Interviewer: The target is phosphohistidine phosphatase SixA from Rhodobacterales: MTLRLILMRHAKSGWDDPSLSDHERPLNKRGRQSATALGVWLRREGYFPDLVLCSDAVRTRETLDRLNLETEARVLSALYLAPPGILLQHLHQSEQMPTVLMIAHNPGIAAFAAAMIAAPGDTDFRRYPTGATSVIDLPIADWERAKTGNGSLADFIIPRQLI

The starting nanobody, numbered sequentially, is: QVQLVESGGGLVQAGGSLRLSCAASGFTLKTNPMRWYRQAPGKEREWVAAIYSRGDQTYYADSVKGRFTISRDNAKNTVYLQMNSLKPEDTAVYYCNVNVQISPGKWEVYWGQGTQVTVSA

The predicted pose of the binder on its target:
Amino acid sequence: MTLRLILMRHAKSGWDDPSLSDHERPLNKRGRQSATALGVWLRREGYFPDLVLCSDAVRTRETLDRLNLETEARVLSALYLAPPGILLQHLHQSEQMPTVLMIAHNPGIAAFAAAMIAAPGDTDFRRYPTGATSVIDLPIADWERAKTGNGSLADFIIPRQLI
Amino acid sequence: QVQLVESGGGLVQAGGSLRLSCAASGFTLKTNPMRWYRQAPGKEREWVAAIYSRGDQTYYADSVKGRFTISRDNAKNTVYLQMNSLKPEDTAVYYCNVNVQISPGKWEVYWGQGTQVTVSA
């Protein structure tokens, strides 16, 4: 039994409008292009989320919109700038959804991705730049059993490799 | 109510062809992505092919690319998987699935019962 976790850092955002709060910062042009390309990559590789857990920041929601997924998404304020423990907590509530995508922020999502795999990632995996996306297979039958250290990194991508 | 019924499985020799069908009812195929999966004995279910609702975009797993073709007939509310150049490794139960939007923001995933494909050496 294997469940699949996809961990995505939002695509590139900017500070073009100084009147916006951090929570309100939108994707920039490269970020929009990157998010679209990530959506195509997910479909091309057969990585189809059954559930999305998405931070409620503008940049994570815009990333999600640009992925063009036809699946359930939950927008959760608790995931905004959340640390790995909070990310894991919400992952445990994913019911019987075989593939879950989380869209959130550094440093929490990078730390979470590193914590979930058994083998160390490479330099790009450790940096986890905007749009970085990990596909992690967990040898578990339900999400309540998800814990650190028992996942295998099945795939990893950054937007620079797609656009 | 949503139902998916696969058919077209059977026994075939290596190098042969089969065409699987997935007849859908209770929703409109045109607006929903459909996928094929397969599961061999003692192995985990794996993705095979997908057809998306918008633009009829199709995607394939590397193990079947160039040999399998997914298509759909919206008038018959049916998705097909044309399987050519079959190998013993393609032996599995083949399932179709769909992700249906049941209300704004709410989606459900439905599976068919599966159809057996057996490829003999």

Designer: All structures and binding effects here come from computation, not measurement.

Interviewer: The first design makes R35→Y, R54→N and W107→Y in the nanobody. R35 rests on target F48, R54 grazes target E70, and W107 lies against target E72. What happens?

Designer: Predicted affinity falls. No reliable pose emerges, so the new contacts are unknown and no single substitution can be blamed.

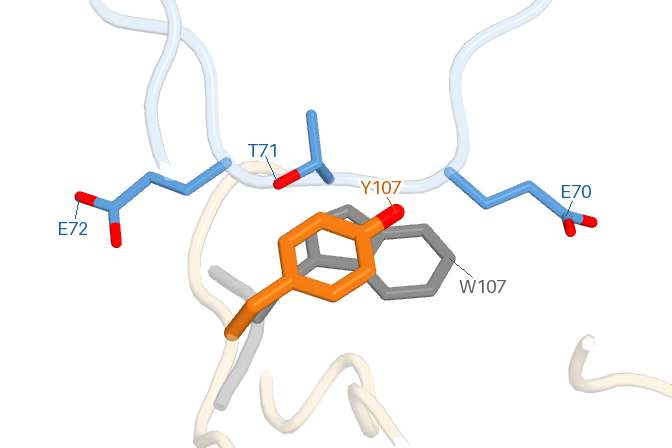
W107→Y overlaid on the earlier pose near target E70, T71 and E72, with the old side chain gray, the new orange and target residues blue. Dashes in these pictures mark polar contacts in a single prediction; the text follows the consensus of the predictions, so the two can differ.

Interviewer: What about A50→V with G105→S? Binder A50 sits against target F48, while G105 brushes target E72.

Designer: Predicted affinity falls sharply, and the binding position is uncertain. Valine may crowd the phenylalanine, though serine could also restrict CDR3.

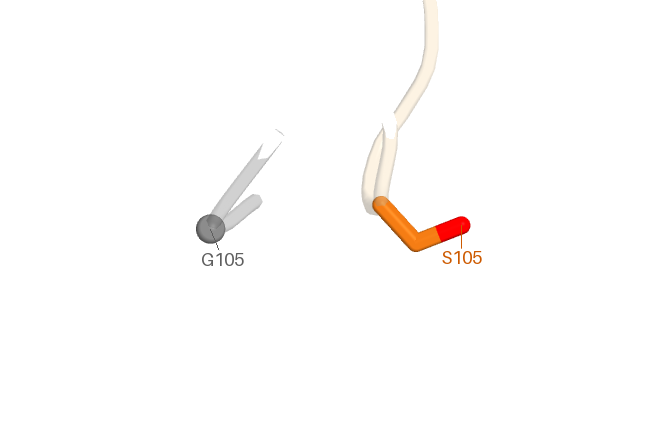
G105→S on the earlier pose, with no target residue near enough to draw.

Interviewer: And G105→F with V109→F? These residues only skim target E72 and D50, respectively.

Designer: There is a large fall in predicted affinity, with no dependable structure. Two bulky, oily rings may suit these acidic neighbors poorly.

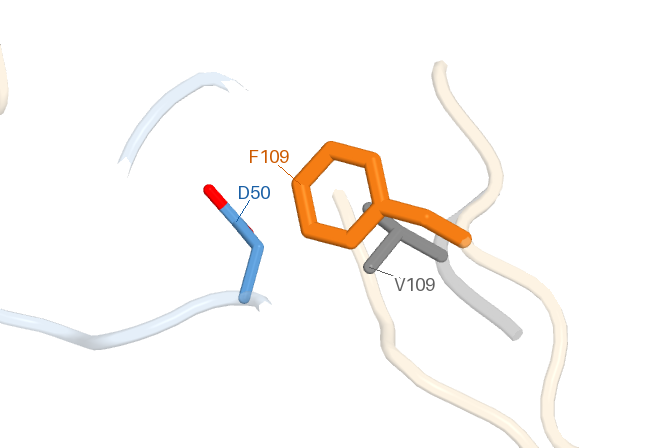
V109→F on the earlier pose, beside target D50.

Interviewer: Next come A50→L, Y52→H and N99→R. Binder A50 touches target F48, Y52 meets target R43 and F48, and N99 hydrogen-bonds to target T71.

Designer: Predicted affinity falls steeply, leaving the contacts unresolved. Leucine and arginine might both be too large for their sites.

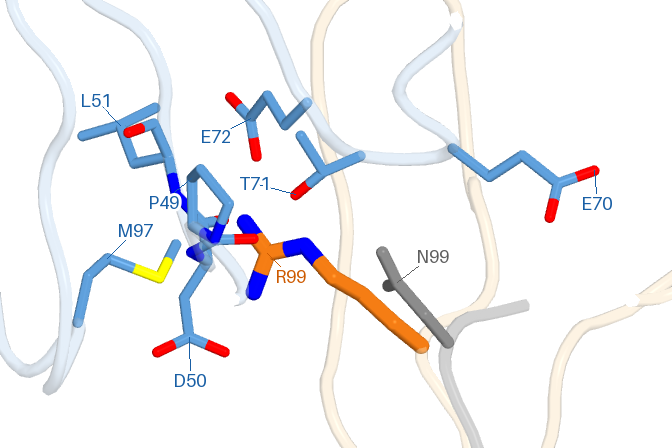
N99→R on the earlier pose, among target P49, D50, L51, E70, T71, E72 and M97.

Interviewer: How do P33→I, Y52→H and Y59→R fare? P33 leans on target E70, Y52 on target R43 and F48, and Y59 on target R43 and R44.

Designer: Predicted affinity falls a long way. The pose is unreliable, but an arginine at 59 could be repelled by the two target arginines.

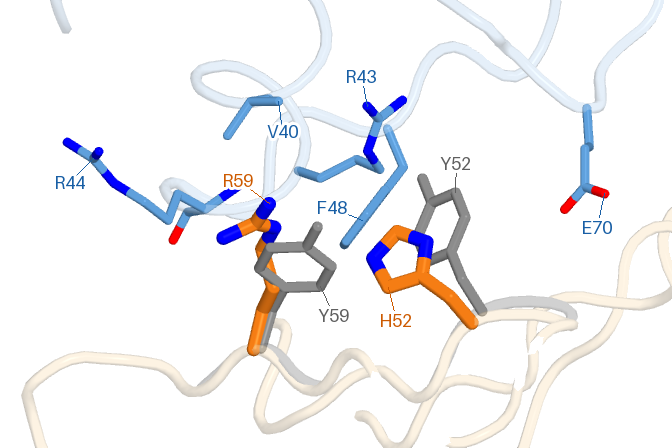
Y59→R and Y52→H on the earlier pose, near target R43, R44, F48 and E70.

Interviewer: What does K106→Y do alone? That CDR3 lysine lightly touches target E72.

Designer: Predicted affinity falls, and the tyrosine cannot be placed with confidence. Losing a positive charge near the glutamate may contribute.

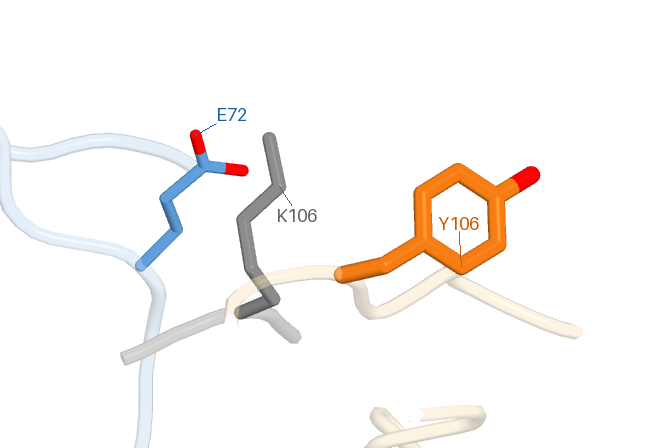
K106→Y on the earlier pose, beside target E72.

Interviewer: Consider P33→I, R35→L and Y52→K. P33 contacts target E70, while R35 and Y52 share target F48, and Y52 also reaches target R43.

Designer: The fall in predicted affinity is large, with no trustworthy pose. Changing two partners of target F48 together may disrupt the packing around its ring.

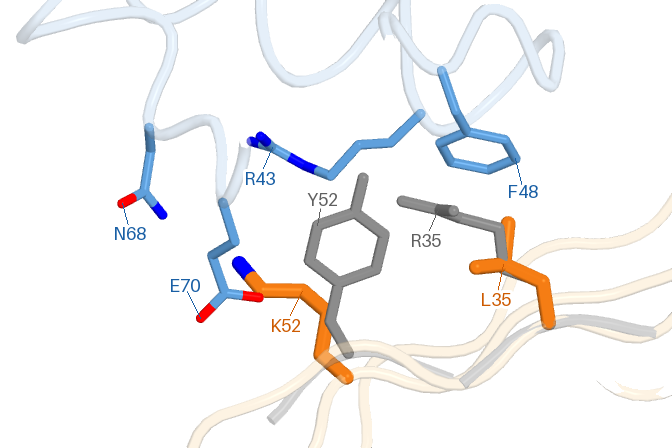
Y52→K and R35→L on the earlier pose, near target R43, F48, N68 and E70.

Interviewer: What about L29→I and R54→K? L29 in CDR1 has no stable target contact, and R54 in CDR2 grazes target E70.

Designer: Predicted affinity rises, and this replaces the start as the working design. Neither new residue touches the target consistently, so the contacts don't explain the gain.

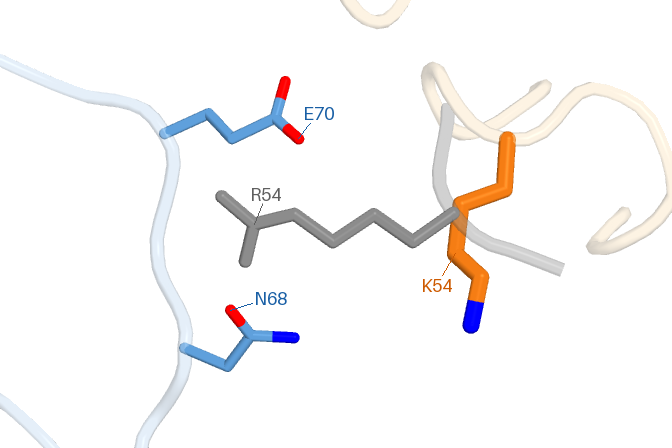
R54→K near target N68 and E70.

Interviewer: Now take Y52→L, Y59→L and N99→F. Y52 here meets target R43 and E70 and hydrogen-bonds to the target's N68 backbone. Y59 lies along target R43 and R44, and N99 hydrogen-bonds to target T71.

Designer: Predicted affinity falls heavily, and no pose is convincing. None of the new side chains can hydrogen-bond, which may matter, but their effects aren't separated.

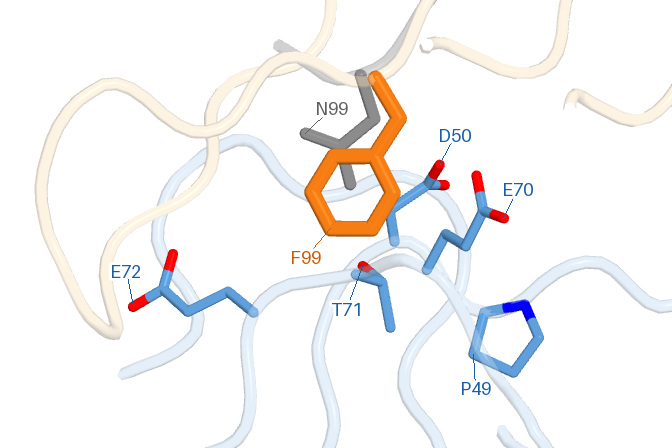
N99→F on the earlier pose, near target P49, D50, E70, T71 and E72.

Interviewer: And P33→L by itself? The proline, in CDR1, rests against target E70.

Designer: Predicted affinity rises sharply, so L33 joins I29 and K54 in the working design. It touches target F48 and E70, and its backbone hydrogen-bonds to that glutamate. Binder Y52 also gains packing against target N68. Leucine probably helps twice, by reaching the hydrophobic ring and by supplying the backbone NH that proline lacks.

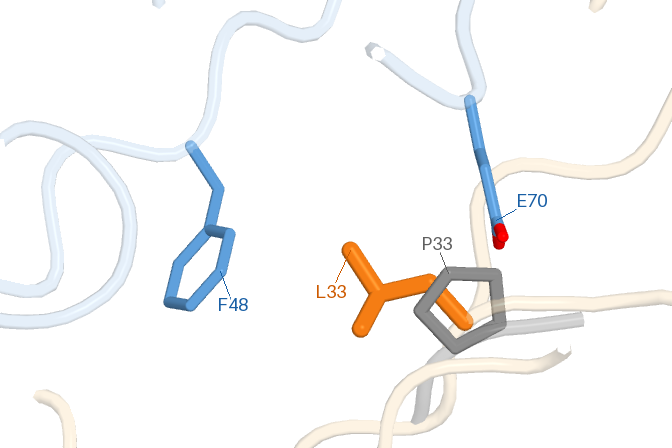
P33→L beside target F48 and E70.

Interviewer: Nearby is T31→V, where the threonine just brushes target E70.

Designer: Predicted affinity falls far below the working design's. Valine keeps that faint contact, but Y52 loses its packing on target N68, and N99 its hydrogen bond to the target's D50 backbone. Removing the hydroxyl may shift CDR1 and alter how the nanobody sits.

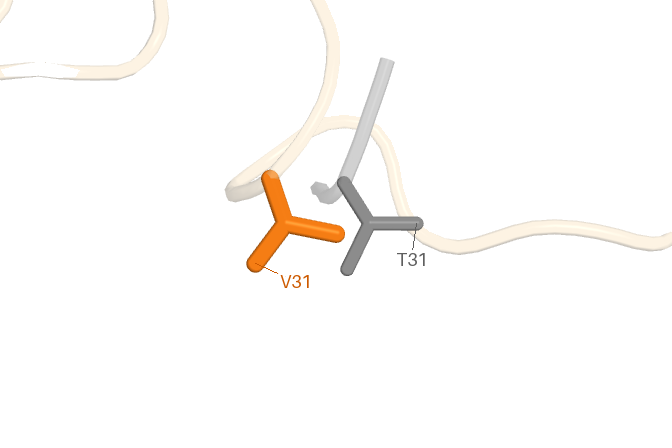
T31→V, with no target residue close enough to draw.

Interviewer: What follows from Y52→H, Y59→R and G105→K? Y52 contacts target R43, N68 and E70, Y59 covers target R43 and R44, and G105 skims target E72.

Designer: A steep fall in predicted affinity, without a reliable pose. Charge repulsion at 59 is again plausible, though not isolated.

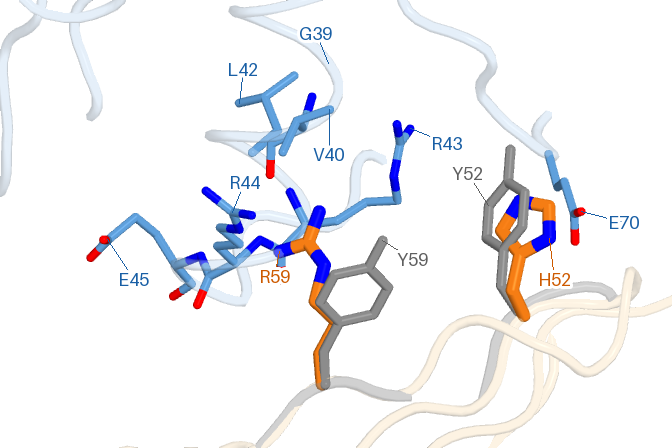
Y52→H and Y59→R on the earlier pose, near target residues including R43, R44 and E70.

Interviewer: How about S53→W? This CDR2 serine hydrogen-bonds to target E70.

Designer: Predicted affinity falls greatly. Tryptophan still bonds to that glutamate, and binder E44 gains contacts with target M1 and T2. However, L33 loses its packing on target E70, R35 its salt bridge with target D50, and Y52 its bond to the target's N68 backbone. The large ring seems to nudge the nanobody out of position.

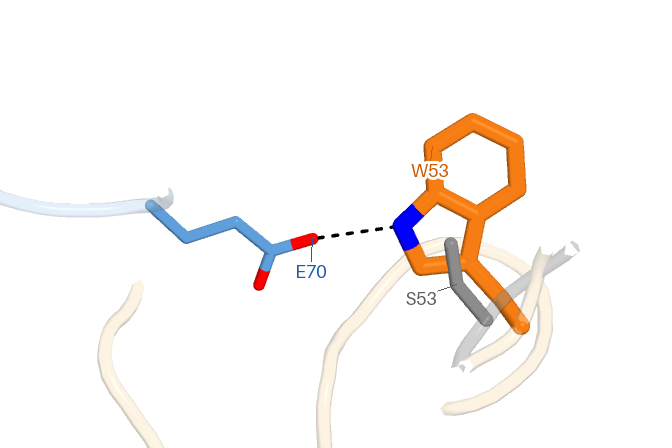
S53→W beside target E70, with the old binder overlaid on the new pose.

Interviewer: Suppose S53→W comes with Q101→E and K106→V. S53 bonds to target E70, Q101 has no lasting contact, and K106 lies near the like-charged target R74.

Designer: Predicted affinity again falls sharply, now with the contacts unresolved. Any relief of repulsion appears too small to offset the rest.

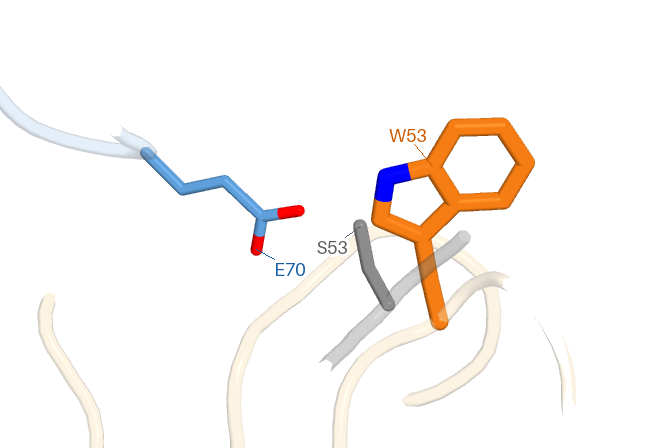
S53→W on the earlier pose, beside target E70.

Interviewer: Then L33→Y, K106→N and W107→F? L33 touches target F48 and E70, and K106 neighbors target R74. W107 spans target E70, T71 and E72, bonding to the last through its own backbone.

Designer: Predicted affinity falls by a wide margin, and the placement is doubtful. Tyrosine may be too bulky at 33, or phenylalanine may cover less surface than tryptophan.

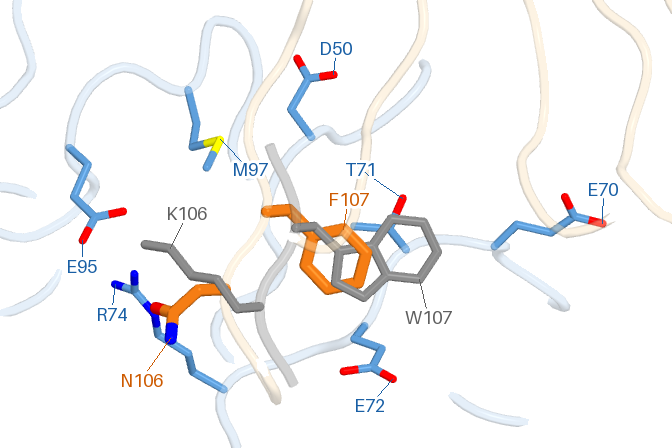
W107→F and K106→N near target residues including E70, T71, E72 and R74.

Interviewer: What does Y59→K do alone, replacing the ring against target R43 and R44?

Designer: It brings a large fall in predicted affinity, with no dependable pose. Arginine and leucine here also appeared in losing designs, suggesting that a flat aromatic face suits these arginines, while positive charge probably adds repulsion.

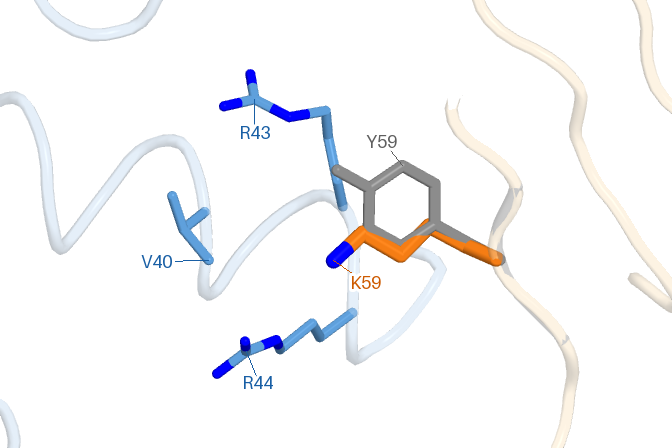
Y59→K on the earlier pose, near target V40, R43 and R44.

Interviewer: And Y52→L, G55→D and G105→D? Y52 meets target R43, N68 and E70, G55 has no stable contact, and G105 grazes target E72.

Designer: Predicted affinity rises, and all three enter the working design. L52 keeps only the contact with target R43, D55 has no steady partner, and D105 still grazes target E72. These contacts don't explain the gain, but they show that tyrosine is dispensable at 52 in this combination.

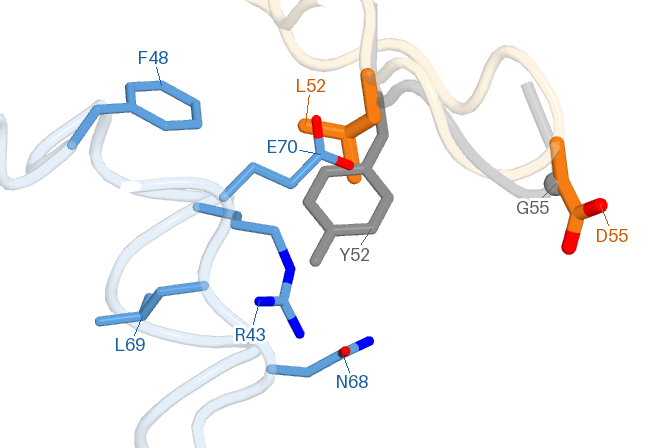
Y52→L and G55→D near target R43, F48, N68, L69 and E70.

Interviewer: Which design is best overall?

Designer: That one, carrying L29→I, P33→L, Y52→L, R54→K, G55→D and G105→D. Its modelled interface is confident and its predicted affinity far above the start's: QVQLVESGGGLVQAGGSLRLSCAASGFTIKTNLMRWYRQAPGKEREWVAAILSKDDQTYYADSVKGRFTISRDNAKNTVYLQMNSLKPEDTAVYYCNVNVQISPDKWEVYWGQGTQVTVSA

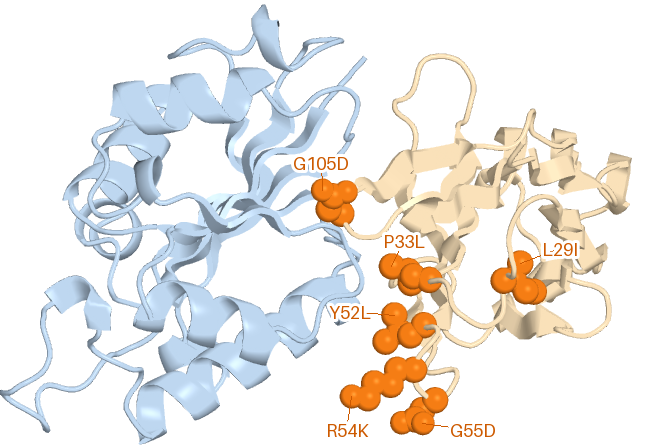
The final complex, with the target pale blue, the binder pale orange and side chains differing from the start as orange spheres.

Interviewer: What does this target want from a binder?

Designer: The predictions favor surrounding target F48 with binder L33, R35, W47 and a small A50. Leucine at 33 is the only gain traced to a single substitution.

Along the target's acidic surface, they favor polar partners and a broad ring. Binder R35 forms a salt bridge with target D50, S53 and the K54 backbone hydrogen-bond to target E70, and N99 bonds to target T71 and the D50 backbone. Binder W107 covers target E70 through E72, while V109 meets target D50 and P98. Elsewhere, binder E44 bonds to target T2.

Against target R43 and R44, they favor tyrosine at 59, with leucine acceptable at 52. They disfavor lysine at 59, tryptophan at 53, valine at 31 and tyrosine at 106. Larger side chains at binder positions 50 and 99 also look risky, though that evidence comes only from combined substitutions.